The binder covered a broad surface of YajD, a putative HNH nuclease from Shewanella. A hydrophobic patch of proline, isoleucine, leucine and tyrosine was accompanied by a lysine-rich region near the target's N-terminus and by polar strands, loops and helical turns from its C-terminal part.

Target sequence: MYVATYRGEGRRTKHYKSEKAALKSIRSWLKKHSQQGYSVGLMGPDISPTEYHEWEVIPFDEPKILSFYNSKKWNDLKAEAFERYGNKCACCGRSPEHNVIMHVDHIKPRSKHPELELDINNLQILCEHCNTGKSDKFETDWRT

The starting design, a three-helix minibinder of 78 residues: SMLVLAGEALMDVRRSVRAAGGHKSEYVRDTLYVLADALEDIMEDLREETARDGPTPRLDDRFRRAQKLYEEVEALLA

The predicted pose of the binder on its target:
Amino acid sequence: MYVATYRGEGRRTKHYKSEKAALKSIRSWLKKHSQQGYSVGLMGPDISPTEYHEWEVIPFDEPKILSFYNSKKWNDLKAEAFERYGNKCACCGRSPEHNVIMHVDHIKPRSKHPELELDINNLQILCEHCNTGKSDKFETDWRT
Amino acid sequence: SMLVLAGEALMDVRRSVRAAGGHKSEYVRDTLYVLADALEDIMEDLREETARDGPTPRLDDRFRRAQKLYEEVEALLA
């Protein structure tokens, strides 16, 4: 259990189950408030109590999975996939007019085929329900 | 949006865990903890918006989606 004490206009505490999650949150908050002189104290079972005053000194390597889905390359490719394949579920035919969220799915998963992660030919459009149902159990290409 | 990103990332995590025979590495666990924290923040923001502006079908739907993802993260961490 890690405890962060945010010292801004007032004082607020938050608990984290991992140091990495705590450091990400602290870094983001200090960056957002960098001109205001705020600080955050961090305590945990396996670390020395530390007071952070500047976001730049906080090491944070965002997990690669998260950085991939947050990347410009991925988001640009998603837009291209929707343009190429249409905003319609390849499996069930639903679209946003059916009040479902549409996902861009990797036909062959990134965990087994990292070389295809940015290959538009490895992408299909699935609604949230078909995407969850597909999971890692099927590599079915519904586009045709 | 952060809900779409969380859904995409969680699917990758599920596939990675299955490929590893159910084993959750420190990297996978750290990813799940980061996702859980982000989803808690989203749910809190939605609670505050609902309290301020009143419930709407859109706010309720977004909260339900965030909650579902959060439960999936917790299930993987179990």

Binder helix 1 lay against target Tyr69 and the region around Asp105 and Asp136. Helix 2 spanned target Pro63, Ile65 and Leu66 and the stretch from Lys14 to Lys24, while helix 3 reached target Ile101, Glu128 and Lys17. Each step below was compared with the working design, the best variant up to that point. All structures and binding effects were computed, and only experiments could confirm them.

## Step 1: position 8

The substitution p.Glu8Trp was predicted to weaken binding greatly. On helix 1, the glutamate had formed a salt bridge with target Lys78. Tryptophan still lay against target Tyr69 and Trp74 and hydrogen-bonded to the Val104 backbone, but this apparently could not replace the charge pair. Binder Arg15 also lost a backbone hydrogen bond.

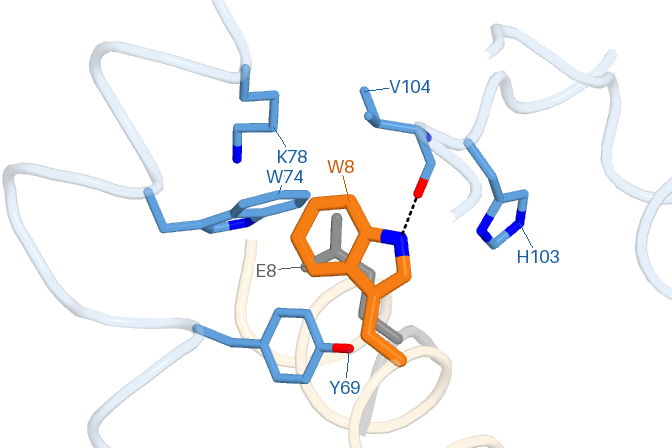
The p.Glu8Trp site, with the old side chain gray, the new one orange, and target residues including Tyr69, Trp74, Lys78 and Val104 blue. The close-ups each come from a single predicted structure, whose polar contacts are dashed; the description keeps to bonds found in a majority of the models.

## Step 2: position 31

A large predicted loss followed p.Thr31Tyr. This helix 2 threonine had rested on target Pro63, and the variant could not be placed reliably. The hydrophobic patch may have left too little room for an aromatic ring.

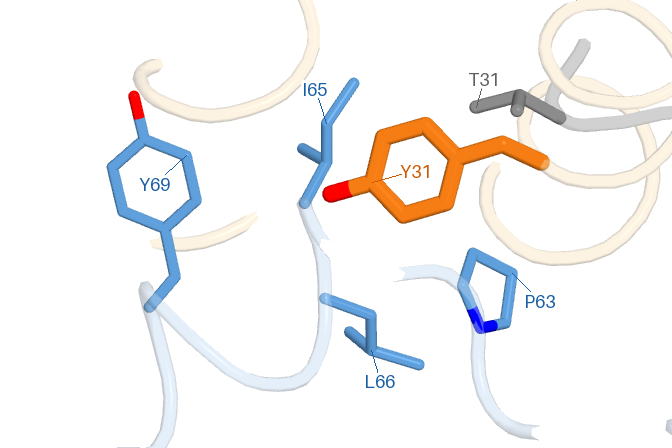
The p.Thr31Tyr site beside target Pro63, Ile65, Leu66 and Tyr69.

## Step 3: positions 18 and 35

The pair p.Arg18Trp + p.Leu35Arg underperformed badly in silico. Arg18 had paired with target Asp136, and Leu35 had touched target Leu66. No dependable binding mode emerged. A charge pressed against the hydrophobic patch was a plausible cause, but neither substitution was tested alone.

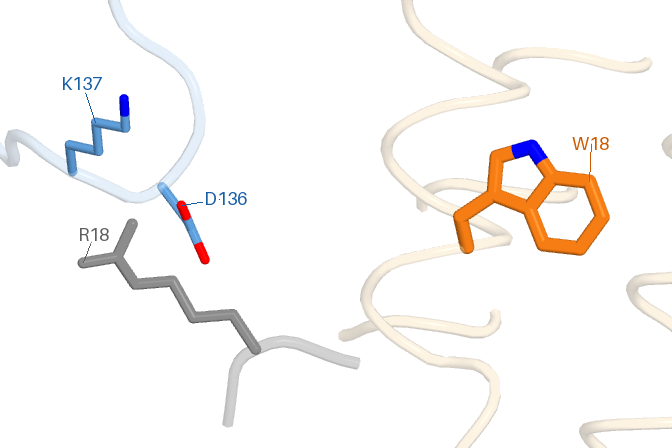
The p.Arg18Trp site, overlaid on the earlier pose, near target Asp136 and Lys137.

## Step 4: position 41

With p.Asp41Tyr, the design was far inferior by the score. The helix 2 aspartate had formed a salt bridge with target Lys14. The variant's placement was uncertain, leaving open whether added bulk or lost charge mattered more.

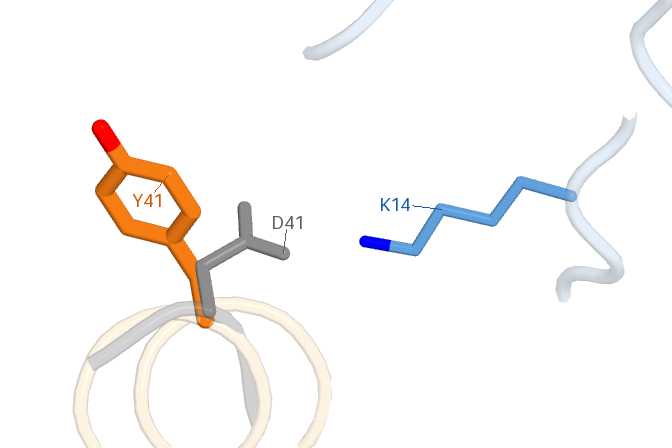
The p.Asp41Tyr site, overlaid on the earlier pose, with target Lys14.

## Step 5: positions 5 and 34

The combination p.Leu5Gln + p.Val34Ile was predicted to be harmless, but was not retained. Glutamine kept leucine's contacts with target Tyr69 and Asn70. Isoleucine added target Lys20, Phe60 and Pro63 to valine's neighbours, while binder Arg65 lost its salt bridge to target Glu128. These changes may have cancelled out.

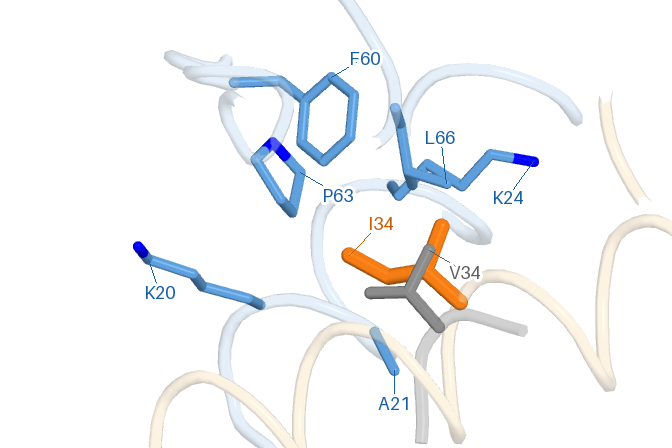
The p.Val34Ile site among target Lys20, Ala21, Lys24, Phe60, Pro63 and Leu66.

## Step 6: positions 9 and 34

Predicted binding weakened sharply with p.Ala9Trp + p.Val34Thr. Ala9 had only grazed target Ile65, Leu66 and Tyr69, while Val34 had nestled against target Ala21, Lys24 and Leu66. The variant had no convincing pose. Crowding by tryptophan, a hydroxyl in a nonpolar site, or both could have been responsible.

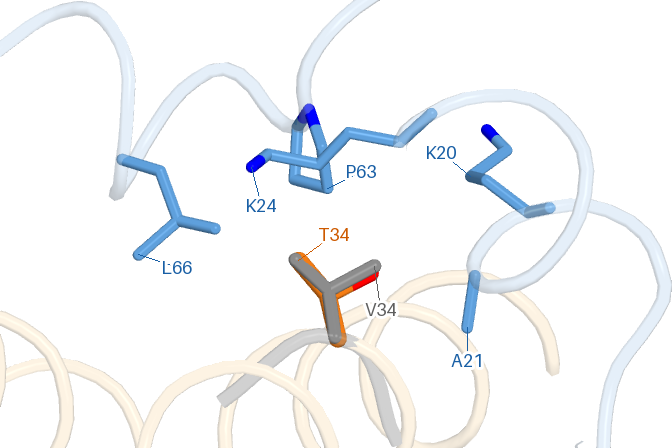
The p.Val34Thr site, overlaid on the earlier pose, near target Ala21, Lys24 and Leu66.

## Step 7: position 37

The substitution p.Asp37Val was predicted to strengthen binding and entered the working design. Aspartate had touched target Tyr16 and paired with Lys14. Valine kept the Tyr16 contact and also met Ala21, Lys24 and Ser25 on a target helix, suggesting that this site suited a compact nonpolar group. Elsewhere, binder Val13, Ala19 and Val34 gained contacts, while Asp41 and Glu74 lost their salt bridges to target Lys14 and Lys17.

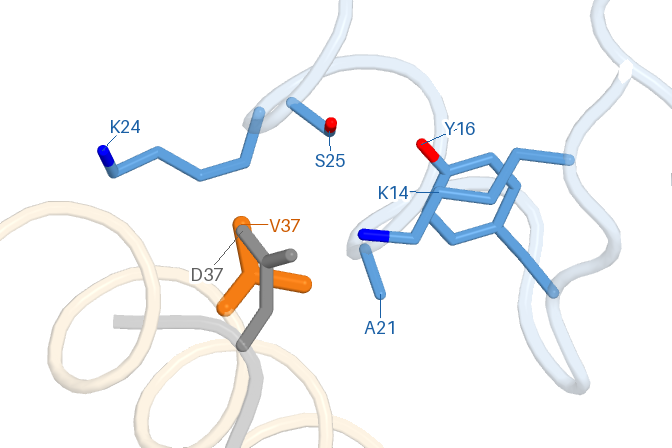
The p.Asp37Val site with target Lys14, Tyr16, Ala21, Lys24 and Ser25.

## Step 8: positions 15 and 33

Together, p.Arg15Gln + p.Tyr33Arg produced a large predicted loss. Glutamine stayed against target Pro109 but lacked arginine's salt bridge to Asp105 and its backbone hydrogen bonds. Tyr33 had leaned on target Lys17 and Ser18, whereas Arg33 scarcely reached the surface. A positive charge near that lysine may have been unfavorable, though this step could not separate the two effects.

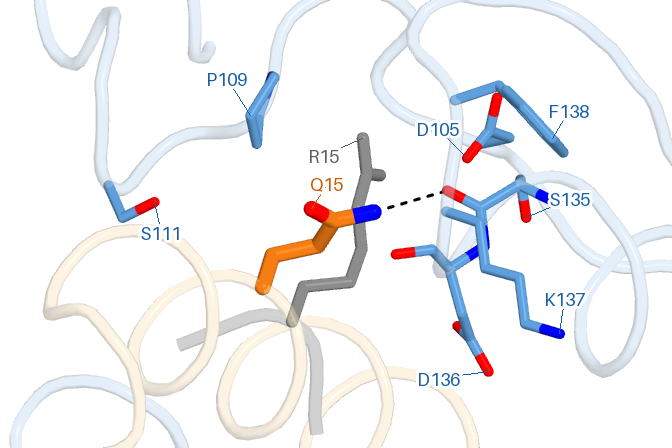
The p.Arg15Gln site near target Asp105, Pro109 and Asp136.

## Step 9: positions 13 and 18

The helix 1 pair p.Val13Trp + p.Arg18Phe was predicted to be very harmful. Val13 had contacted target Ile65, and Arg18 had hydrogen-bonded to the backbone of target Ser135 and Asp136. Without a trustworthy model of the complex, crowding and lost hydrogen bonds both remained possible explanations.

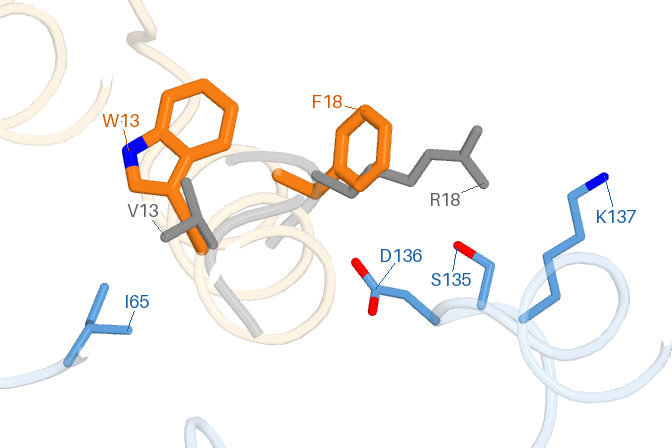
The p.Val13Trp + p.Arg18Phe sites with target Ile65, Ser135, Asp136 and Lys137.

## Step 10: positions 15 and 18

The variant p.Arg15Glu + p.Arg18His was about level by the score, so the working design stood. Glutamate faced the like charge of target Asp105 but paired with Lys134, reversing arginine's situation. This mixed surface seemed able to accommodate either sign. His18 touched target Phe138 in place of the former backbone hydrogen bonds.

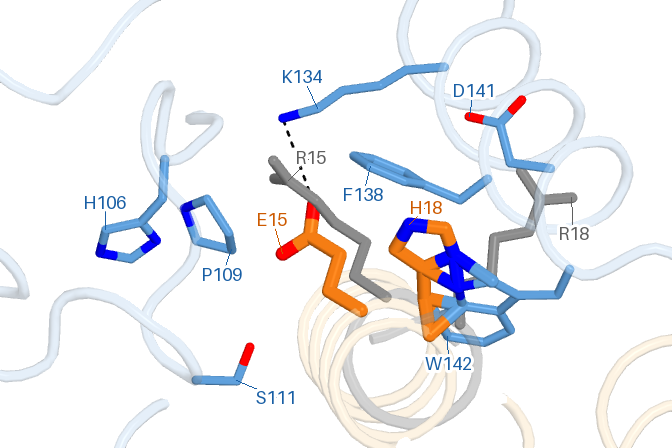
The p.Arg15Glu + p.Arg18His sites near target Pro109, Lys134 and Phe138.

## Step 11: position 19

Predicted binding was essentially unchanged by p.Ala19Ser, which was not kept. Alanine had rested against target Lys112, and serine merely brushed Ser111 and Lys112. That loop contact probably contributed little.

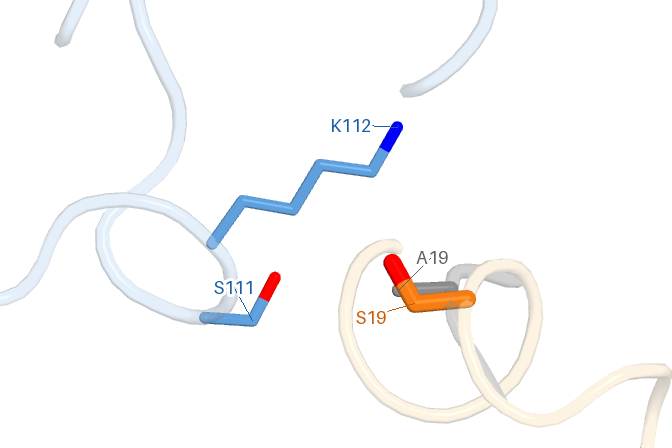
The p.Ala19Ser site beside target Ser111 and Lys112.

## Step 12: position 45

The substitution p.Asp45Trp heavily underperformed the working design in silico. It removed a helix 2 salt bridge with target Lys32, and no reliable arrangement of the complex was found. A bulky neutral ring was presumably a poor replacement for the lysine's acidic partner.

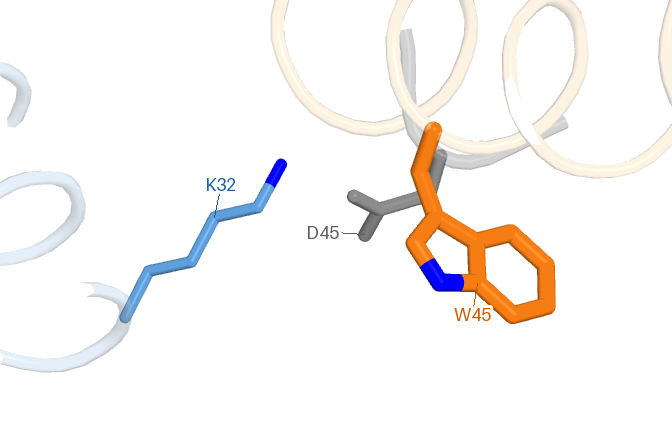
The p.Asp45Trp site, overlaid on the earlier pose, with target Lys32.

## Step 13: positions 18 and 19

Neither a predicted gain nor a loss came from p.Arg18Leu + p.Ala19Trp, and the pair was set aside. Leucine still touched target Asp136 but gave up arginine's hydrogen bonds. Tryptophan spread across target Pro109, Lys112 and Lys137 and bonded to the Asp136 backbone, perhaps compensating.

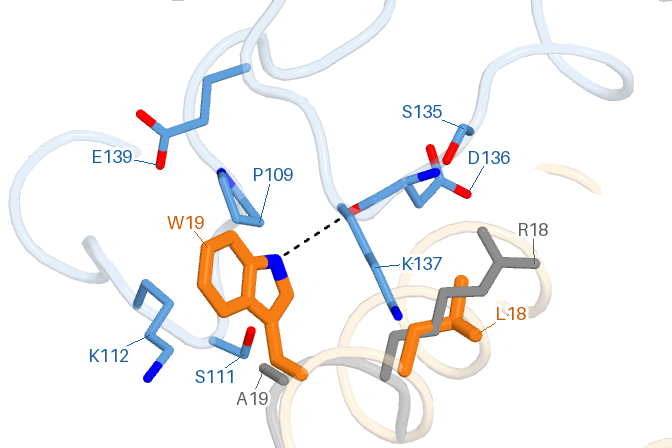
The p.Arg18Leu + p.Ala19Trp sites near target Pro109, Lys112, Asp136 and Lys137.

## Step 14: positions 8 and 41

The pair p.Glu8Met + p.Asp41Glu was predicted to weaken binding severely. Methionine lost the salt bridge to target Lys78 and found no stable contact. Asp41 had by now engaged target Lys24 and Ser28, but the longer glutamate only skimmed Ser18. The binder shifted and helix 1 shed further contacts, so the loss could not be traced to one substitution.

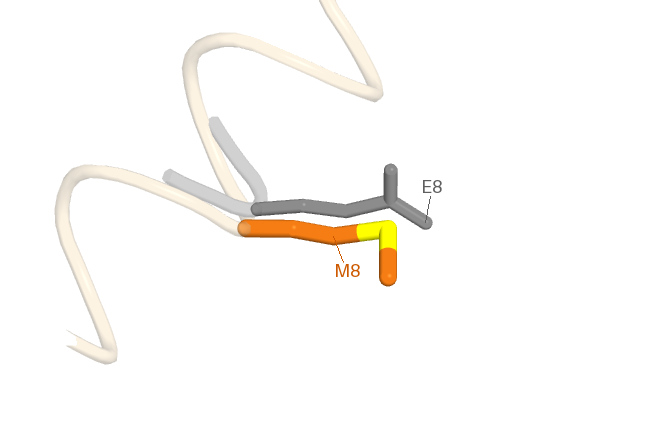
The p.Glu8Met site, with the old binder overlaid on the new pose and no target residue close enough to draw.

## Step 15: positions 61 and 65

On helix 3, p.Asp61Thr + p.Arg65Tyr gave a predicted gain, and both joined the working design. Asp61 had lacked a steady partner, whereas threonine lay against target Asn99, Val100 and Ile101 and hydrogen-bonded to the Asn99 backbone. Tyr65 covered target Ile101, His103 and Glu128 and hydrogen-bonded to His103, while binder Arg64 took over the salt bridge to Glu128. Binder Lys68 also bonded to target Thr132. This broader contact apparently outweighed some lost helix 1 packing, with credit belonging to the pair.

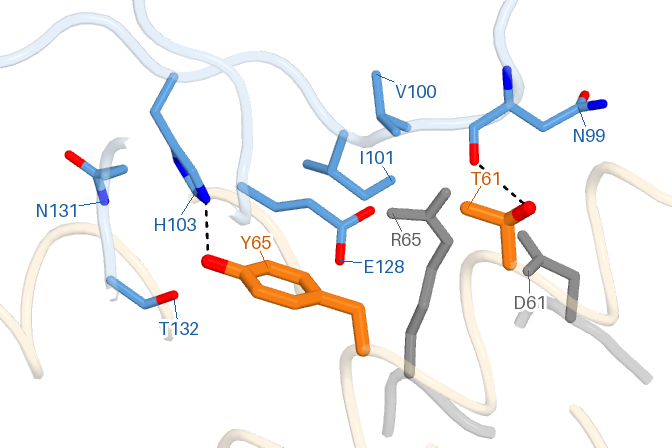
The p.Asp61Thr + p.Arg65Tyr sites with target Asn99, Val100, Ile101, His103 and Glu128.

## Step 16: positions 5 and 8

The variant p.Leu5Tyr + p.Glu8Met was inferior by the score. Tyrosine added a hydrogen bond to target Asn75. Methionine touched target Tyr69 and His103 but forfeited glutamate's bonds to Trp74 and Lys78, and binder Arg15 lost its backbone hydrogen bond. Every variant lacking Glu8 had fared poorly, making the missing carboxylate the likelier cause.

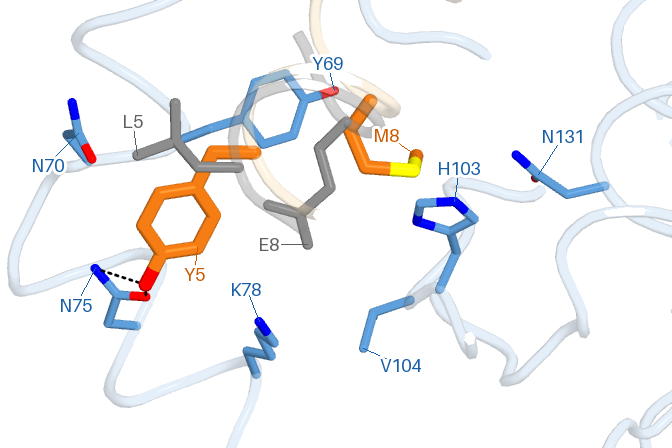
The p.Leu5Tyr + p.Glu8Met sites near target Tyr69, Asn75, Lys78 and His103.

## Step 17: position 15

Alone, p.Arg15Gln was predicted to be harmless, and the working design kept its arginine. Glutamine retained contact with target Pro109 while losing the Asp105 salt bridge and the His106 backbone bond. Relief of repulsion from target Lys134 may have offset this. The result pointed to p.Tyr33Arg as the main liability in step 8, although the background had since changed.

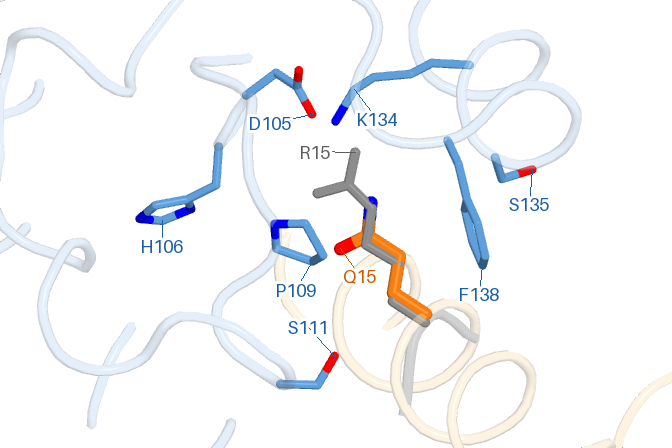
The p.Arg15Gln site with target Asp105, His106, Pro109 and Lys134.

## Step 18: position 37

A large predicted loss accompanied p.Val37Trp. Valine had fitted against target Tyr16, Ala21 and Ser25, while tryptophan met only Ser25 and Ser28. Binder Asp30 and Glu48 also lost polar contacts, suggesting that the ring was too large for the site and disturbed the seating of helix 2.

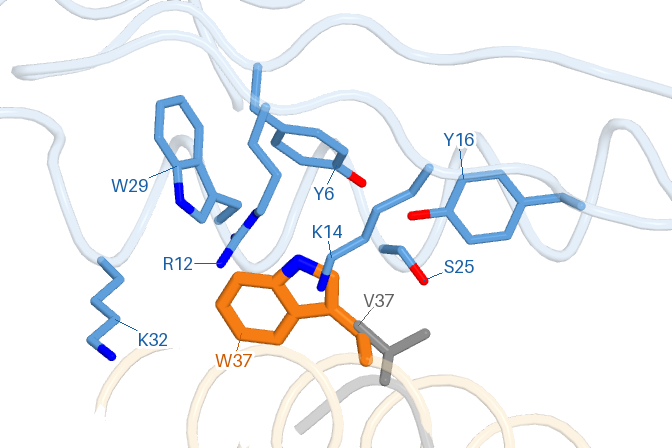
The p.Val37Trp site near target Tyr16, Ser25, Trp29 and Lys32.

## Step 19: position 33

The substitution p.Tyr33Trp underperformed in silico. Tryptophan preserved the contacts with target Lys17 and Ser18 and added Ala21, and binder Asp41 gained a hydrogen bond to target Ser28. The contacts did not explain the decline.

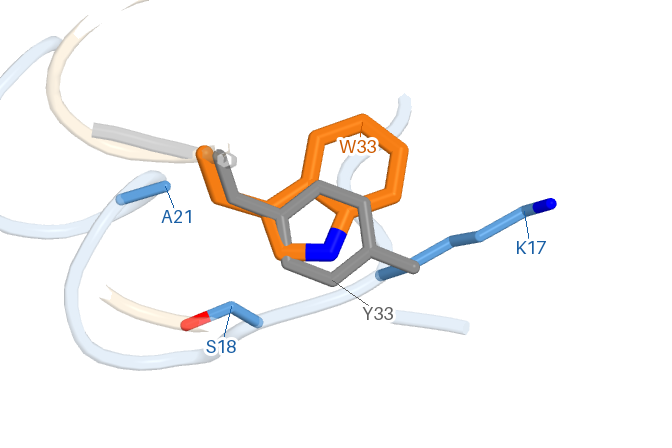
The p.Tyr33Trp site beside target Lys17, Ser18 and Ala21.

## What the predictions favored

The best design of the series carried p.Asp37Val + p.Asp61Thr + p.Arg65Tyr. It was far superior to the start by the score, with a confidently modelled interface.

Its sequence: SMLVLAGEALMDVRRSVRAAGGHKSEYVRDTLYVLAVALEDIMEDLREETARDGPTPRLDTRFRYAQKLYEEVEALLA

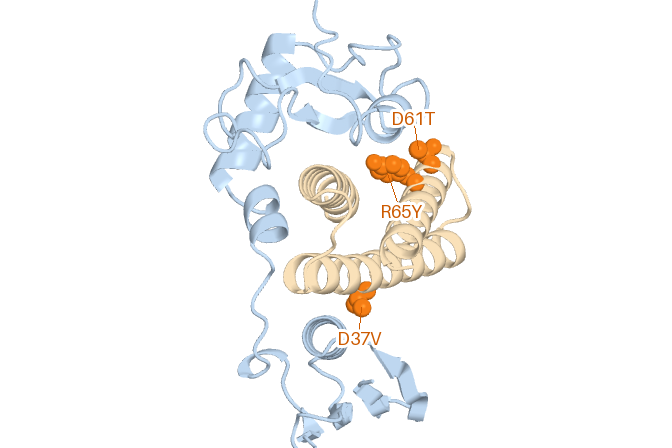
The whole final complex, with the target pale blue, the binder pale orange, and side chains that differ from the start as orange spheres.

On binder helix 2, the predictions favored compact nonpolar side chains: valine at 37, valine or isoleucine at 34, and the original Leu35, together with Thr31 and Tyr33. Acidic residues were preferred opposite target lysines, notably binder Glu8, Asp41 and Asp45. On helix 3, Thr61 and Tyr65 jointly supplied packing and hydrogen bonds along target Asn99 to His103. Binder Asp12 and Tyr27 also made hydrogen bonds in the model but were never varied.

Binder positions 5, 15, 18 and 19 tolerated some substitutions, often tested in pairs, without predicted benefit. The predictions argued against removing the Glu8 carboxylate or placing large aromatic rings at binder positions 31, 37, 41 and 45. Less certainly, they also disfavored bulk at 9 and 13 and positive charge at 33 and 35.